Fitting an antibody to a charged face of a Zn-ribbon protein

A surface crowded with both acidic and basic side chains poses a chemical problem: a binder must replace the water around each charge it covers, while also fitting the nonpolar groups in between. The site here, built from strands and loops, belongs to a DUF2116 family Zn-ribbon domain-containing protein from Panacibacter ginsenosidivorans.

Target sequence: MLENNKPHSCWNCGKTLAGRSDKKYCDDNCRNEYFNRQKETERKEIRAIDLALKRNRRILKALFKEEKDTYVKEKVLQEKGFVFNYHTHHTITKAKQDEYLFCYDYGYRKTDEGVYRIIKAFA

Starting antibody Fv: VH: QVQLVQSGAEVKKPGASVKVSCKASGYTFTYETSSWVRQAPGQGIEWMGWIVEEVEATNYAQKVQGRVTMTTDRSTSTAYMDLRSLRSDDTAVYYCARRHEGRGGEDTDSDYMYVWGQGTTVTVSS VL: DVVMTQSPLSLPVTLGQPASISCRSSQSLVGRNGRSSLNWFQQRPGQSPRRLIYKASIRDSGVPDRFSGSGSGTDFTLKISRVEAEDVGFYYCMQSKYLTKTFGGGTKVEIK

Backbone model:
Amino acid sequence: MLENNKPHSCWNCGKTLAGRSDKKYCDDNCRNEYFNRQKETERKEIRAIDLALKRNRRILKALFKEEKDTYVKEKVLQEKGFVFNYHTHHTITKAKQDEYLFCYDYGYRKTDEGVYRIIKAFA
Amino acid sequence: QVQLVQSGAEVKKPGASVKVSCKASGYTFTYETSSWVRQAPGQGIEWMGWIVEEVEATNYAQKVQGRVTMTTDRSTSTAYMDLRSLRSDDTAVYYCARRHEGRGGEDTDSDYMYVWGQGTTVTVSS
Amino acid sequence: DVVMTQSPLSLPVTLGQPASISCRSSQSLVGRNGRSSLNWFQQRPGQSPRRLIYKASIRDSGVPDRFSGSGSGTDFTLKISRVEAEDVGFYYCMQSKYLTKTFGGGTKVEIK
């Protein structure tokens, strides 16, 4: 494998490591820093998705009208920064087989005319 | 029950315009797509376009693009199709059709062309 | 525009026998939910068109069970299991997937 004389570096700080070829870190501080950065990267990726979903919900909620049917052109959603790929779940209506995509409690569906219908989840 | 009643037959000369009306009677919902098709004598059905009243979106067939305008009047529940610069090959029966959706994601018919008018014959001759 | 091709153009049938009408689309009609946006219309003599089938296979309200639609993607079929006298007329397929809608050329069903 690599049990011989090849130089190797600390995964955290990049300094040349002495000793066994399977050593990955200078010390416990470098090891802890490395894992803390990995954990932070994971949190960042999850947060980006969460923020996109929350932004989508905010856009749908702001456009939704309680007293009348809510329909908007695709361009309106695009201009507000709606991210069409991000939704939490979907439903399919039984008789008509219409698919609604949801960002939490607000849903959207593209009609055959390319207009989006916005609904609120039923209690 | 919704019924669509279209305006009466018209005889026009080439170069004129025609405006066909399509009035809905009965209870209707606010989301409506008014679609127009035509059928020349002995021919099949040709789609002309649609208009979505609530958002004022239109789409017209390429063959009539630039000569057709579709409008609606919410106060009278009437859709209009205005075809300009008429030619003899515009002679046809013109049909309107309407589709609606229920409120709040109700399981209603969301497909195209649900209720049809009786047709309006437009004859273009010298 | 999407070209819709129907066959046959004329379909004489014997009362009580099955009838089958084909419709082919120049482009796929499959939507994001896996359904195909293909519609079938009936036009009886002297009447306005009437929708029979939408989403390729779903019968509209009040349409008799003898009418059935099948197919997906580009190839579709309307079947009448037992033709009755009232089924005489023209049948059209229409795609509604794209913003510009297009009809097939029609199939005349008549009794031999």
């Amino acid at each position: 494998m690599l049990e011989n004389n090849k130089p190797h570096s600390c995964w955290n700080c990049g300094k040349t490591l002495a000793g066994r070829s399977d050593k990955k870190y200078c010390d416990d501080n470098c090891r802890n820093e490395y894992f803390n950065r990995q954990k932070e990267t994971e949190r960042k990726e999850i947060r980006a998705i969460d923020l996109a979903l929350k932004r989508n919900r905010r856009i749908l909620k702001a456009l939704f009208k309680e007293e009348k049917d809510t329909y908007v052109k695709e361009k309106v959603l695009q201009e507000k920064g709606f991210v069409f790929n991000y939704h939490t779940h979907h439903t399919i209506t039984k008789a008509k087989q219409d698919e609604y995509l949801f960002c939490y409690d607000y849903g959207y569906r593209k009609t055959d005319e390319g207009v989006y219908r916005i609904i609120k989840a039923f209690a | 029950q919704v019924q669509l009643v279209q305006s009466g037959a018209e005889v026009k000369k080439p170069g004129a315009s025609v405006k066909v009306s399509c009035k809905a009677s009965g209870y209707t919902f606010t989301y409506e797509t008014s679609s127009w098709v035509r059928q020349a004598p002995g021919q099949g059905i040709e789609w002309m376009g649609w208009i979505v009243e609530e958002v004022e979106a239109t789409n017209y067939a390429q063959k009539v693009q630039g000569r057709v305008t579709m409008t609606t009047d919410r106060s009278t529940s009437t859709a209009y199709m205005d075809l300009r610069s008429l030619r003899s090959d515009d002679t046809a029966v013109y049909y309107c059709a309407r589709r609606h959706e229920g409120r709040g994601g109700e399981d209603t018919d969301s497909d195209y062309m649900y209720v049809w008018g009786q047709g309006t014959t437009v004859t273009v001759s010298s | 525009d999407v070209v819709m091709t129907q066959s046959p153009l004329s379909l004489p049938v014997t009362l009580g026998q099955p009838a089958s009408i084909s419709c082919r689309s120049s482009q796929s009609l499959v939507g994001r939910n896996g359904r195909s946006s293909l519609n079938w219309f009936q036009q009886r003599p002297g009447q306005s068109p009437r929708r029979l089938i939408y989403k390729a296979s779903i019968r509209d309200s009040g349409v008799p069970d003898r009418f059935s639609g099948s197919g997906s993607g580009t190839d579709f079929t309307l079947k009448i299991s037992r033709v009755e006298a009232e089924d005489v007329g023209f049948y059209y397929c229409m795609q509604s997937k794209y913003l510009t809608k297009t009809f097939g050329g029609g199939t005349k069903v008549e009794i031999k």

Binder residues carry HC or LC for heavy or light chain, and unprefixed residues are the target's. Numbering is sequential along each chain. Every structure and every effect on binding was computed, and none was measured. Each variant was compared with its parent, the best design up to that point.

The first variant combined HC G102Y and HC R103Y in CDR-H3. The glycine backbone had hydrogen-bonded to R117, while the arginine had bonded to the E67 backbone and rested against K68. The pair made for a worse predicted binder and was dropped. No reliable pose emerged, so the cause is uncertain, though adjacent rings may have overcrowded the loop.

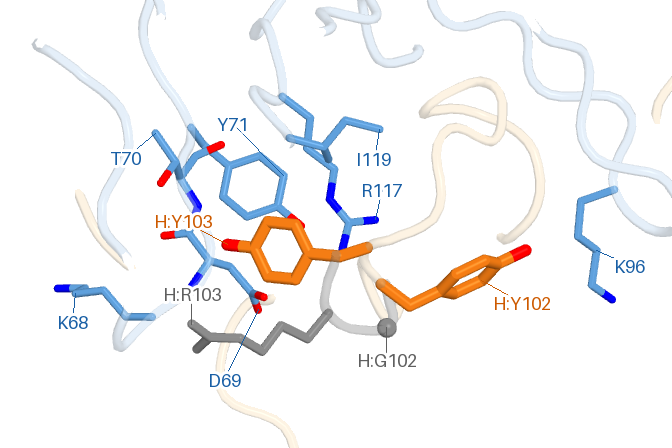
HC G102Y and HC R103Y are overlaid on the parent's pose near K68 and R117, with old side chains gray, new ones orange and target residues blue. The close-ups each come from a single predicted structure, whose polar contacts are dashed; a bond that most other predictions lack is treated as absent in the text.

Next came HC D107Y and LC L99A. The CDR-H3 aspartate had touched T93 and A95 and hydrogen-bonded to the backbone of A95 and K96; the CDR-L3 leucine had lain against E113. Under these replacements, predicted binding was worse, and the starting design remained the parent. The variant could not be placed confidently, but losing either the hydrogen bonds or the leucine's cover could have hurt.

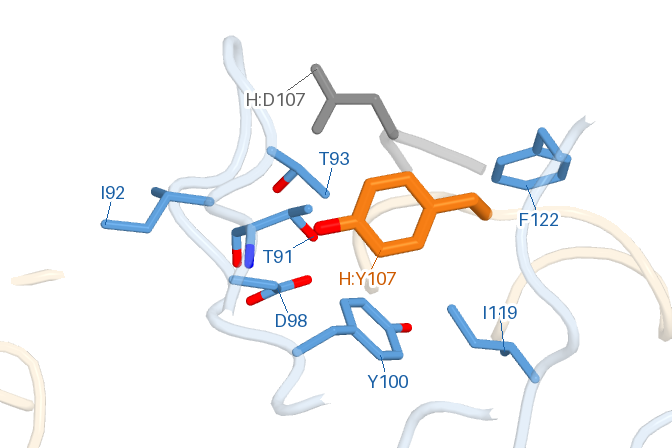
HC D107Y is overlaid on the parent's pose near T93, Y100 and F122.

LC S96T and LC K101R changed CDR-L3, where the serine had grazed D112 and the lysine had hydrogen-bonded to its backbone. The computed outcome was a large gain, and this variant became the parent. The threonine hydrogen-bonded to D112 and packed against it. The arginine kept the backbone bond, lay along D112 and added a salt bridge to E113; elsewhere, LC R32 paired with E99. Arginine's broad guanidinium group probably suited the adjacent acids, although neither replacement was tested alone.

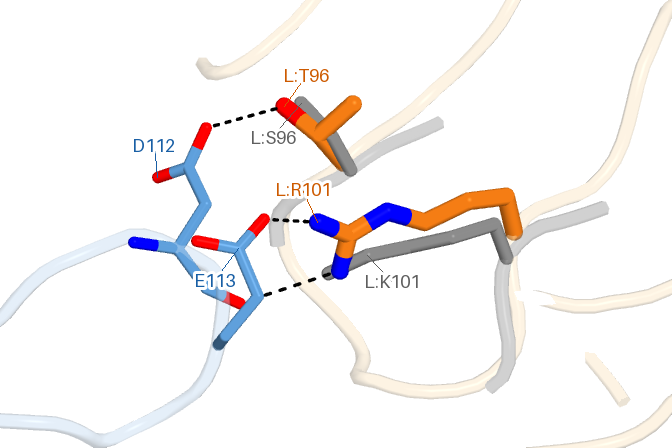
LC S96T and LC K101R appear with D112 and E113.

HC Y31D was paired with LC R35I. The CDR-H1 tyrosine had packed against Y71 and T111 and hydrogen-bonded to T111 and E113, while the CDR-L1 arginine had bonded to Q97. The predicted binding outlook was negative, so the parent stayed. The aspartate found no steady partner, the isoleucine only brushed Q97, and HC E32 sat near the like-charged D69. Lost ring packing and charge repulsion were plausible costs.

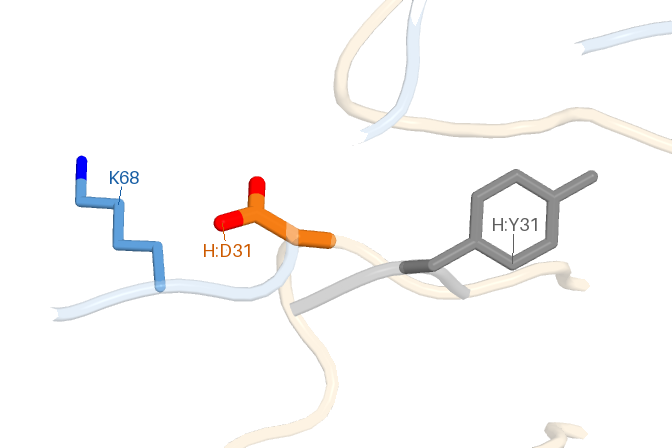
HC Y31D is shown near K68, with the parent overlaid on the new pose.

HC E106W and LC K55R followed. The CDR-H3 glutamate had scarcely reached F122, whereas the CDR-L2 lysine had formed a salt bridge with D98 and hydrogen bonds to the backbone of K96 and Q97. Together they made for a far worse predicted binder and were discarded. Without a dependable pose, an oversized indole could not be distinguished from disruption of the lysine's network.

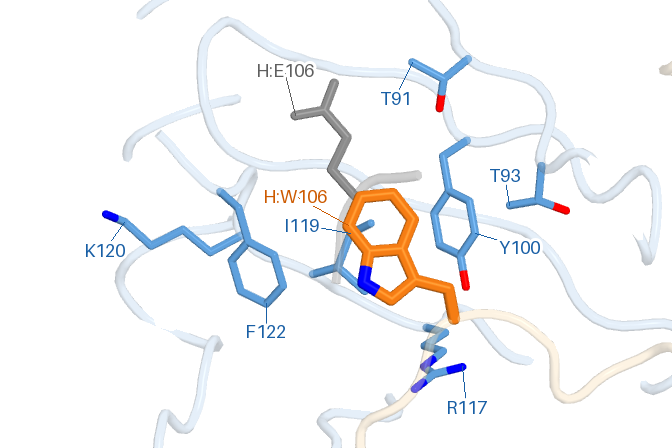
HC E106W is overlaid on the parent's pose near Y100, I119 and F122.

HC V55I and LC I58L altered a CDR-H2 valine that had touched K73 and V115 and a CDR-L2 isoleucine that had touched Q97. Under this pair, modelled binding was far worse, and neither was kept. No trustworthy pose was available to explain why such conservative changes cost so much.

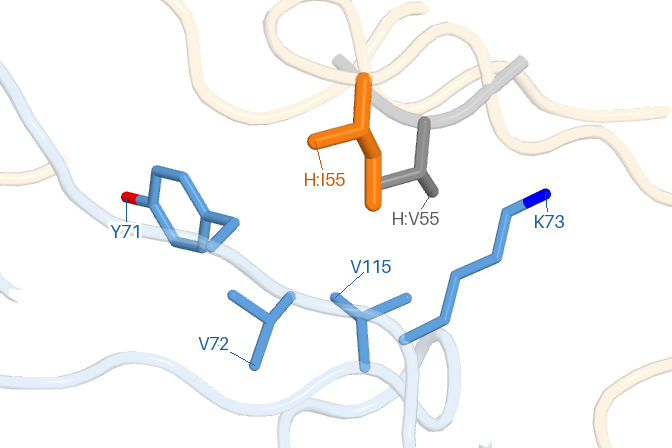
HC V55I appears with Y71, V72, K73 and V115.

HC T33V came with HC E106Y. The CDR-H1 threonine had packed against E113 and hydrogen-bonded to it; the glutamate had only skimmed F122. Relative to the parent, the predicted outcome was a gain, and both were carried forward. The valine kept the packing without the bond, while the tyrosine spread across F102, I119, K120, A121 and F122. Trading a charge for a ring beside this largely nonpolar patch probably helped, though the valine's share was not isolated.

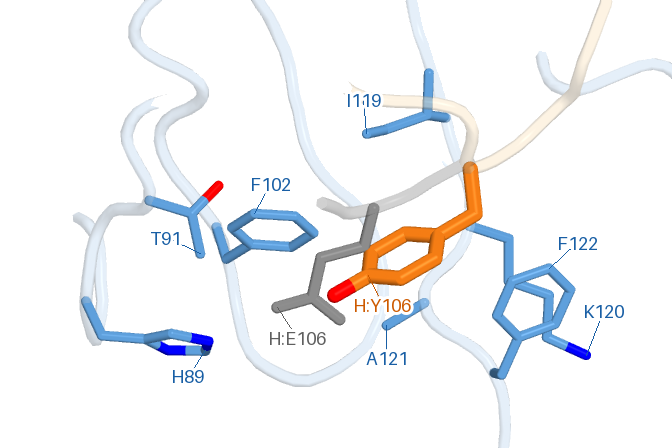
HC E106Y appears with F102, I119, K120, A121 and F122.

HC E101V and HC Y112R both lay in CDR-H3. The glutamate had formed salt bridges with R109 and R117 and hydrogen-bonded to Y71; the tyrosine had leaned on K96 and bonded to D98 and R109. The computed outlook was strongly negative, and the parent stood. The valine merely packed against R117, the arginine grazed K96, and the pose shifted, pulling HC Y31 off Y71 and T111. Removing an acid and adding a base likely mismatched this basic region.

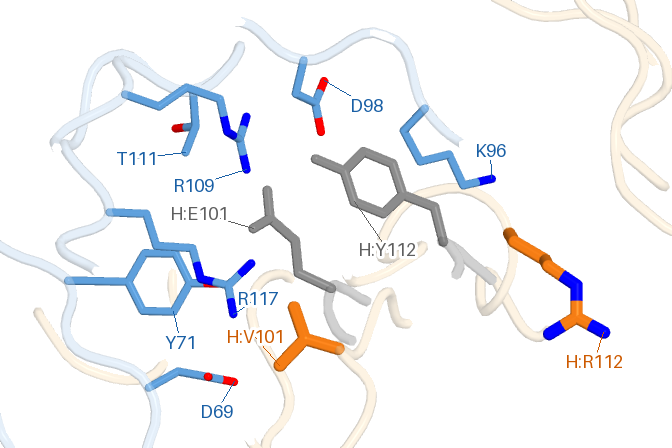
HC E101V and HC Y112R appear with Y71, K96, D98, R109 and R117.

In CDR-H2, HC E54Q and HC V55F replaced a glutamate that had brushed Y71 and a valine then resting on V72, K73 and V115. They made for a better predicted binder, which became the parent. The glutamine hydrogen-bonded to the Y71 backbone, and the phenylalanine added Y71 to the valine's contacts. HC T30 also settled against D69 and Y71, although CDR-H3 lost hydrogen bonds to R117 and A95. An amide donor and a broad ring together seemed to fit this strand more closely.

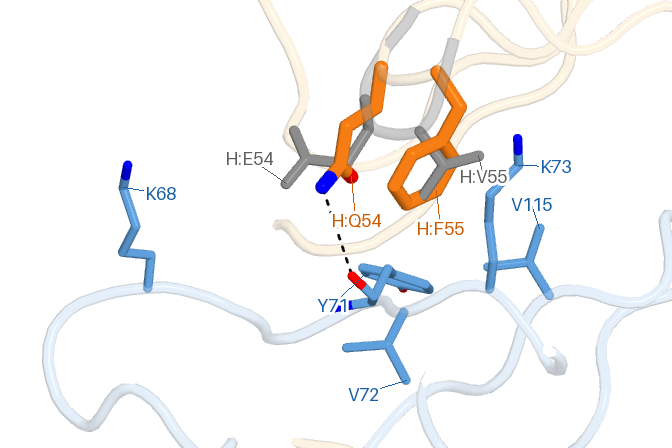
HC E54Q and HC V55F appear with Y71, V72, K73 and V115.

HC T30L and HC Y31V changed neighbors in CDR-H1. The threonine had touched D69 and Y71; the tyrosine had covered Y71, T111 and V115 while bonding to T111 and E113. Under these replacements, predicted binding was far worse, and both were dropped. The leucine hardly reached D69, and the valine held no steady contact, probably because it lacked the tyrosine's reach and hydroxyl.

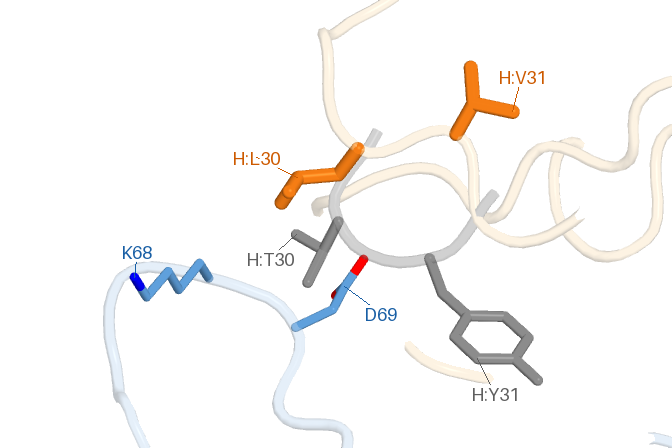
HC T30L and HC Y31V are shown near K68 and D69, with the parent overlaid on the new pose.

HC Y31H replaced that same tyrosine, alongside HC D107R, whose aspartate by then touched T93 and bonded to the K94 backbone. The computed outcome was a large loss, leaving the parent in place. The histidine retained only the Y71 packing, and the arginine just skimmed F122 and A123. A smaller ring apparently could not span the tyrosine's partners, though losing the aspartate may also have mattered.

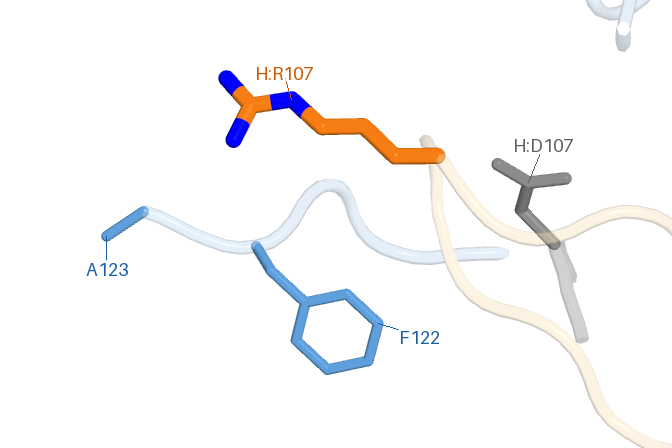
HC D107R is shown near F122 and A123, with the parent overlaid on the new pose.

HC G105E and LC D60S replaced a CDR-H3 glycine that had grazed R117 and a CDR-L2 aspartate with no stable target contact. The predicted outlook was about neutral, and the parent was retained. The glutamate likewise only grazed R117, forming no salt bridge, and the serine found no partner. Both positions appeared peripheral.

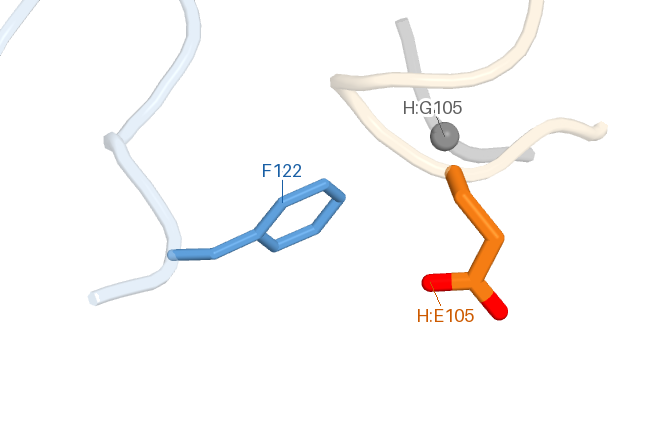
HC G105E appears with F122.

HC Y106V was combined with LC R35S. The tyrosine had been lying across T93, Y100, I119 and F122, and the arginine had bonded to Q97. The pair made for an essentially unchanged predicted binder and was not adopted. The valine touched only F122, and the serine let go of Q97. The contacts do not explain this tolerance well, but a modest nonpolar contact with F122 may have sufficed.

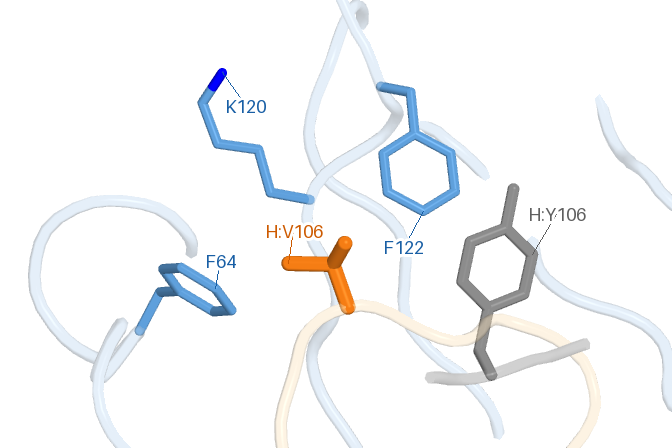
HC Y106V is shown near F64, K120 and F122, with the parent overlaid on the new pose.

HC T30D and LC N33S replaced the threonine on D69 and Y71 and a CDR-L1 asparagine on E99. Under them, modelled binding was largely unaffected, and the parent stayed. Both new residues preserved the packing. The aspartate added a hydrogen bond to the D69 backbone, perhaps offset by repulsion from that residue's carboxylate.

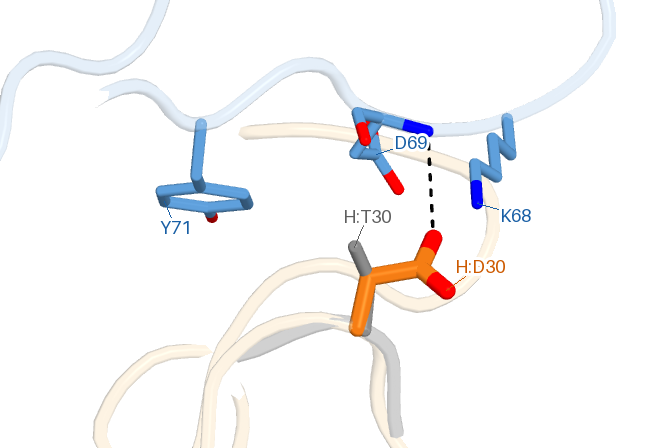
HC T30D appears with K68, D69 and Y71.

HC E101V was also tried with the framework replacement LC Y54Q. The glutamate had bonded to Y71 and paired with R109; the tyrosine had lightly touched A95 and K96. The predicted outcome was a large loss, and neither was kept. The valine only brushed Y71, the glutamine grazed K96, and LC K55 lost its bond to the Q97 backbone. Both variants lacking this glutamate fared far worse, suggesting that its charge mattered, though each carried another replacement.

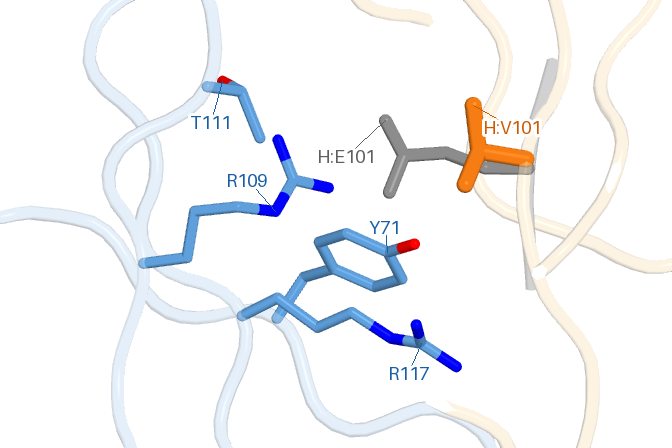
HC E101V appears with Y71, R109, T111 and R117.

The best design carried HC T33V, HC E54Q, HC V55F, HC E106Y, LC S96T and LC K101R. It was predicted to bind far better than the start, with a confidently modelled interface.

Final sequence: VH: QVQLVQSGAEVKKPGASVKVSCKASGYTFTYEVSSWVRQAPGQGIEWMGWIVEQFEATNYAQKVQGRVTMTTDRSTSTAYMDLRSLRSDDTAVYYCARRHEGRGGYDTDSDYMYVWGQGTTVTVSS VL: DVVMTQSPLSLPVTLGQPASISCRSSQSLVGRNGRSSLNWFQQRPGQSPRRLIYKASIRDSGVPDRFSGSGSGTDFTLKISRVEAEDVGFYYCMQTKYLTRTFGGGTKVEIK

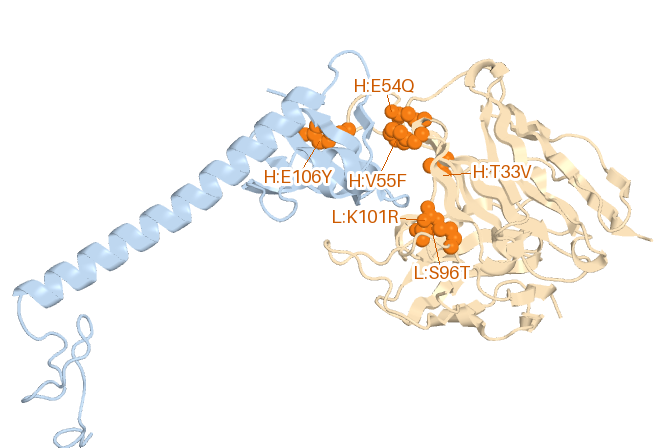
The whole final complex shows the target in pale blue, the binder in pale orange and the side chains that differ from the start as orange spheres.

The predictions favor matching this target's charge region by region. Its acidic D112 and E113 suit bases and hydrogen-bond donors, supplied by HC R99, LC R101 and LC T96. R109 suits an acid at HC 101, while D98 and the nearby backbone suit lysine at LC 55. Around Y71 and V115, the favored arrangement is tyrosine at HC 31, an amide at HC 54 and phenylalanine at HC 55. Near F122, an uncharged packing residue at HC 106 appears sufficient, whether tyrosine or valine.

Because replacements came in pairs, these individual assignments remain inferences. With that caution, the predictions argue against shortening HC Y31, removing the acids at HC 101 and HC 107, placing rings at both HC 102 and HC 103, or assuming that a conservative replacement at a contact is harmless.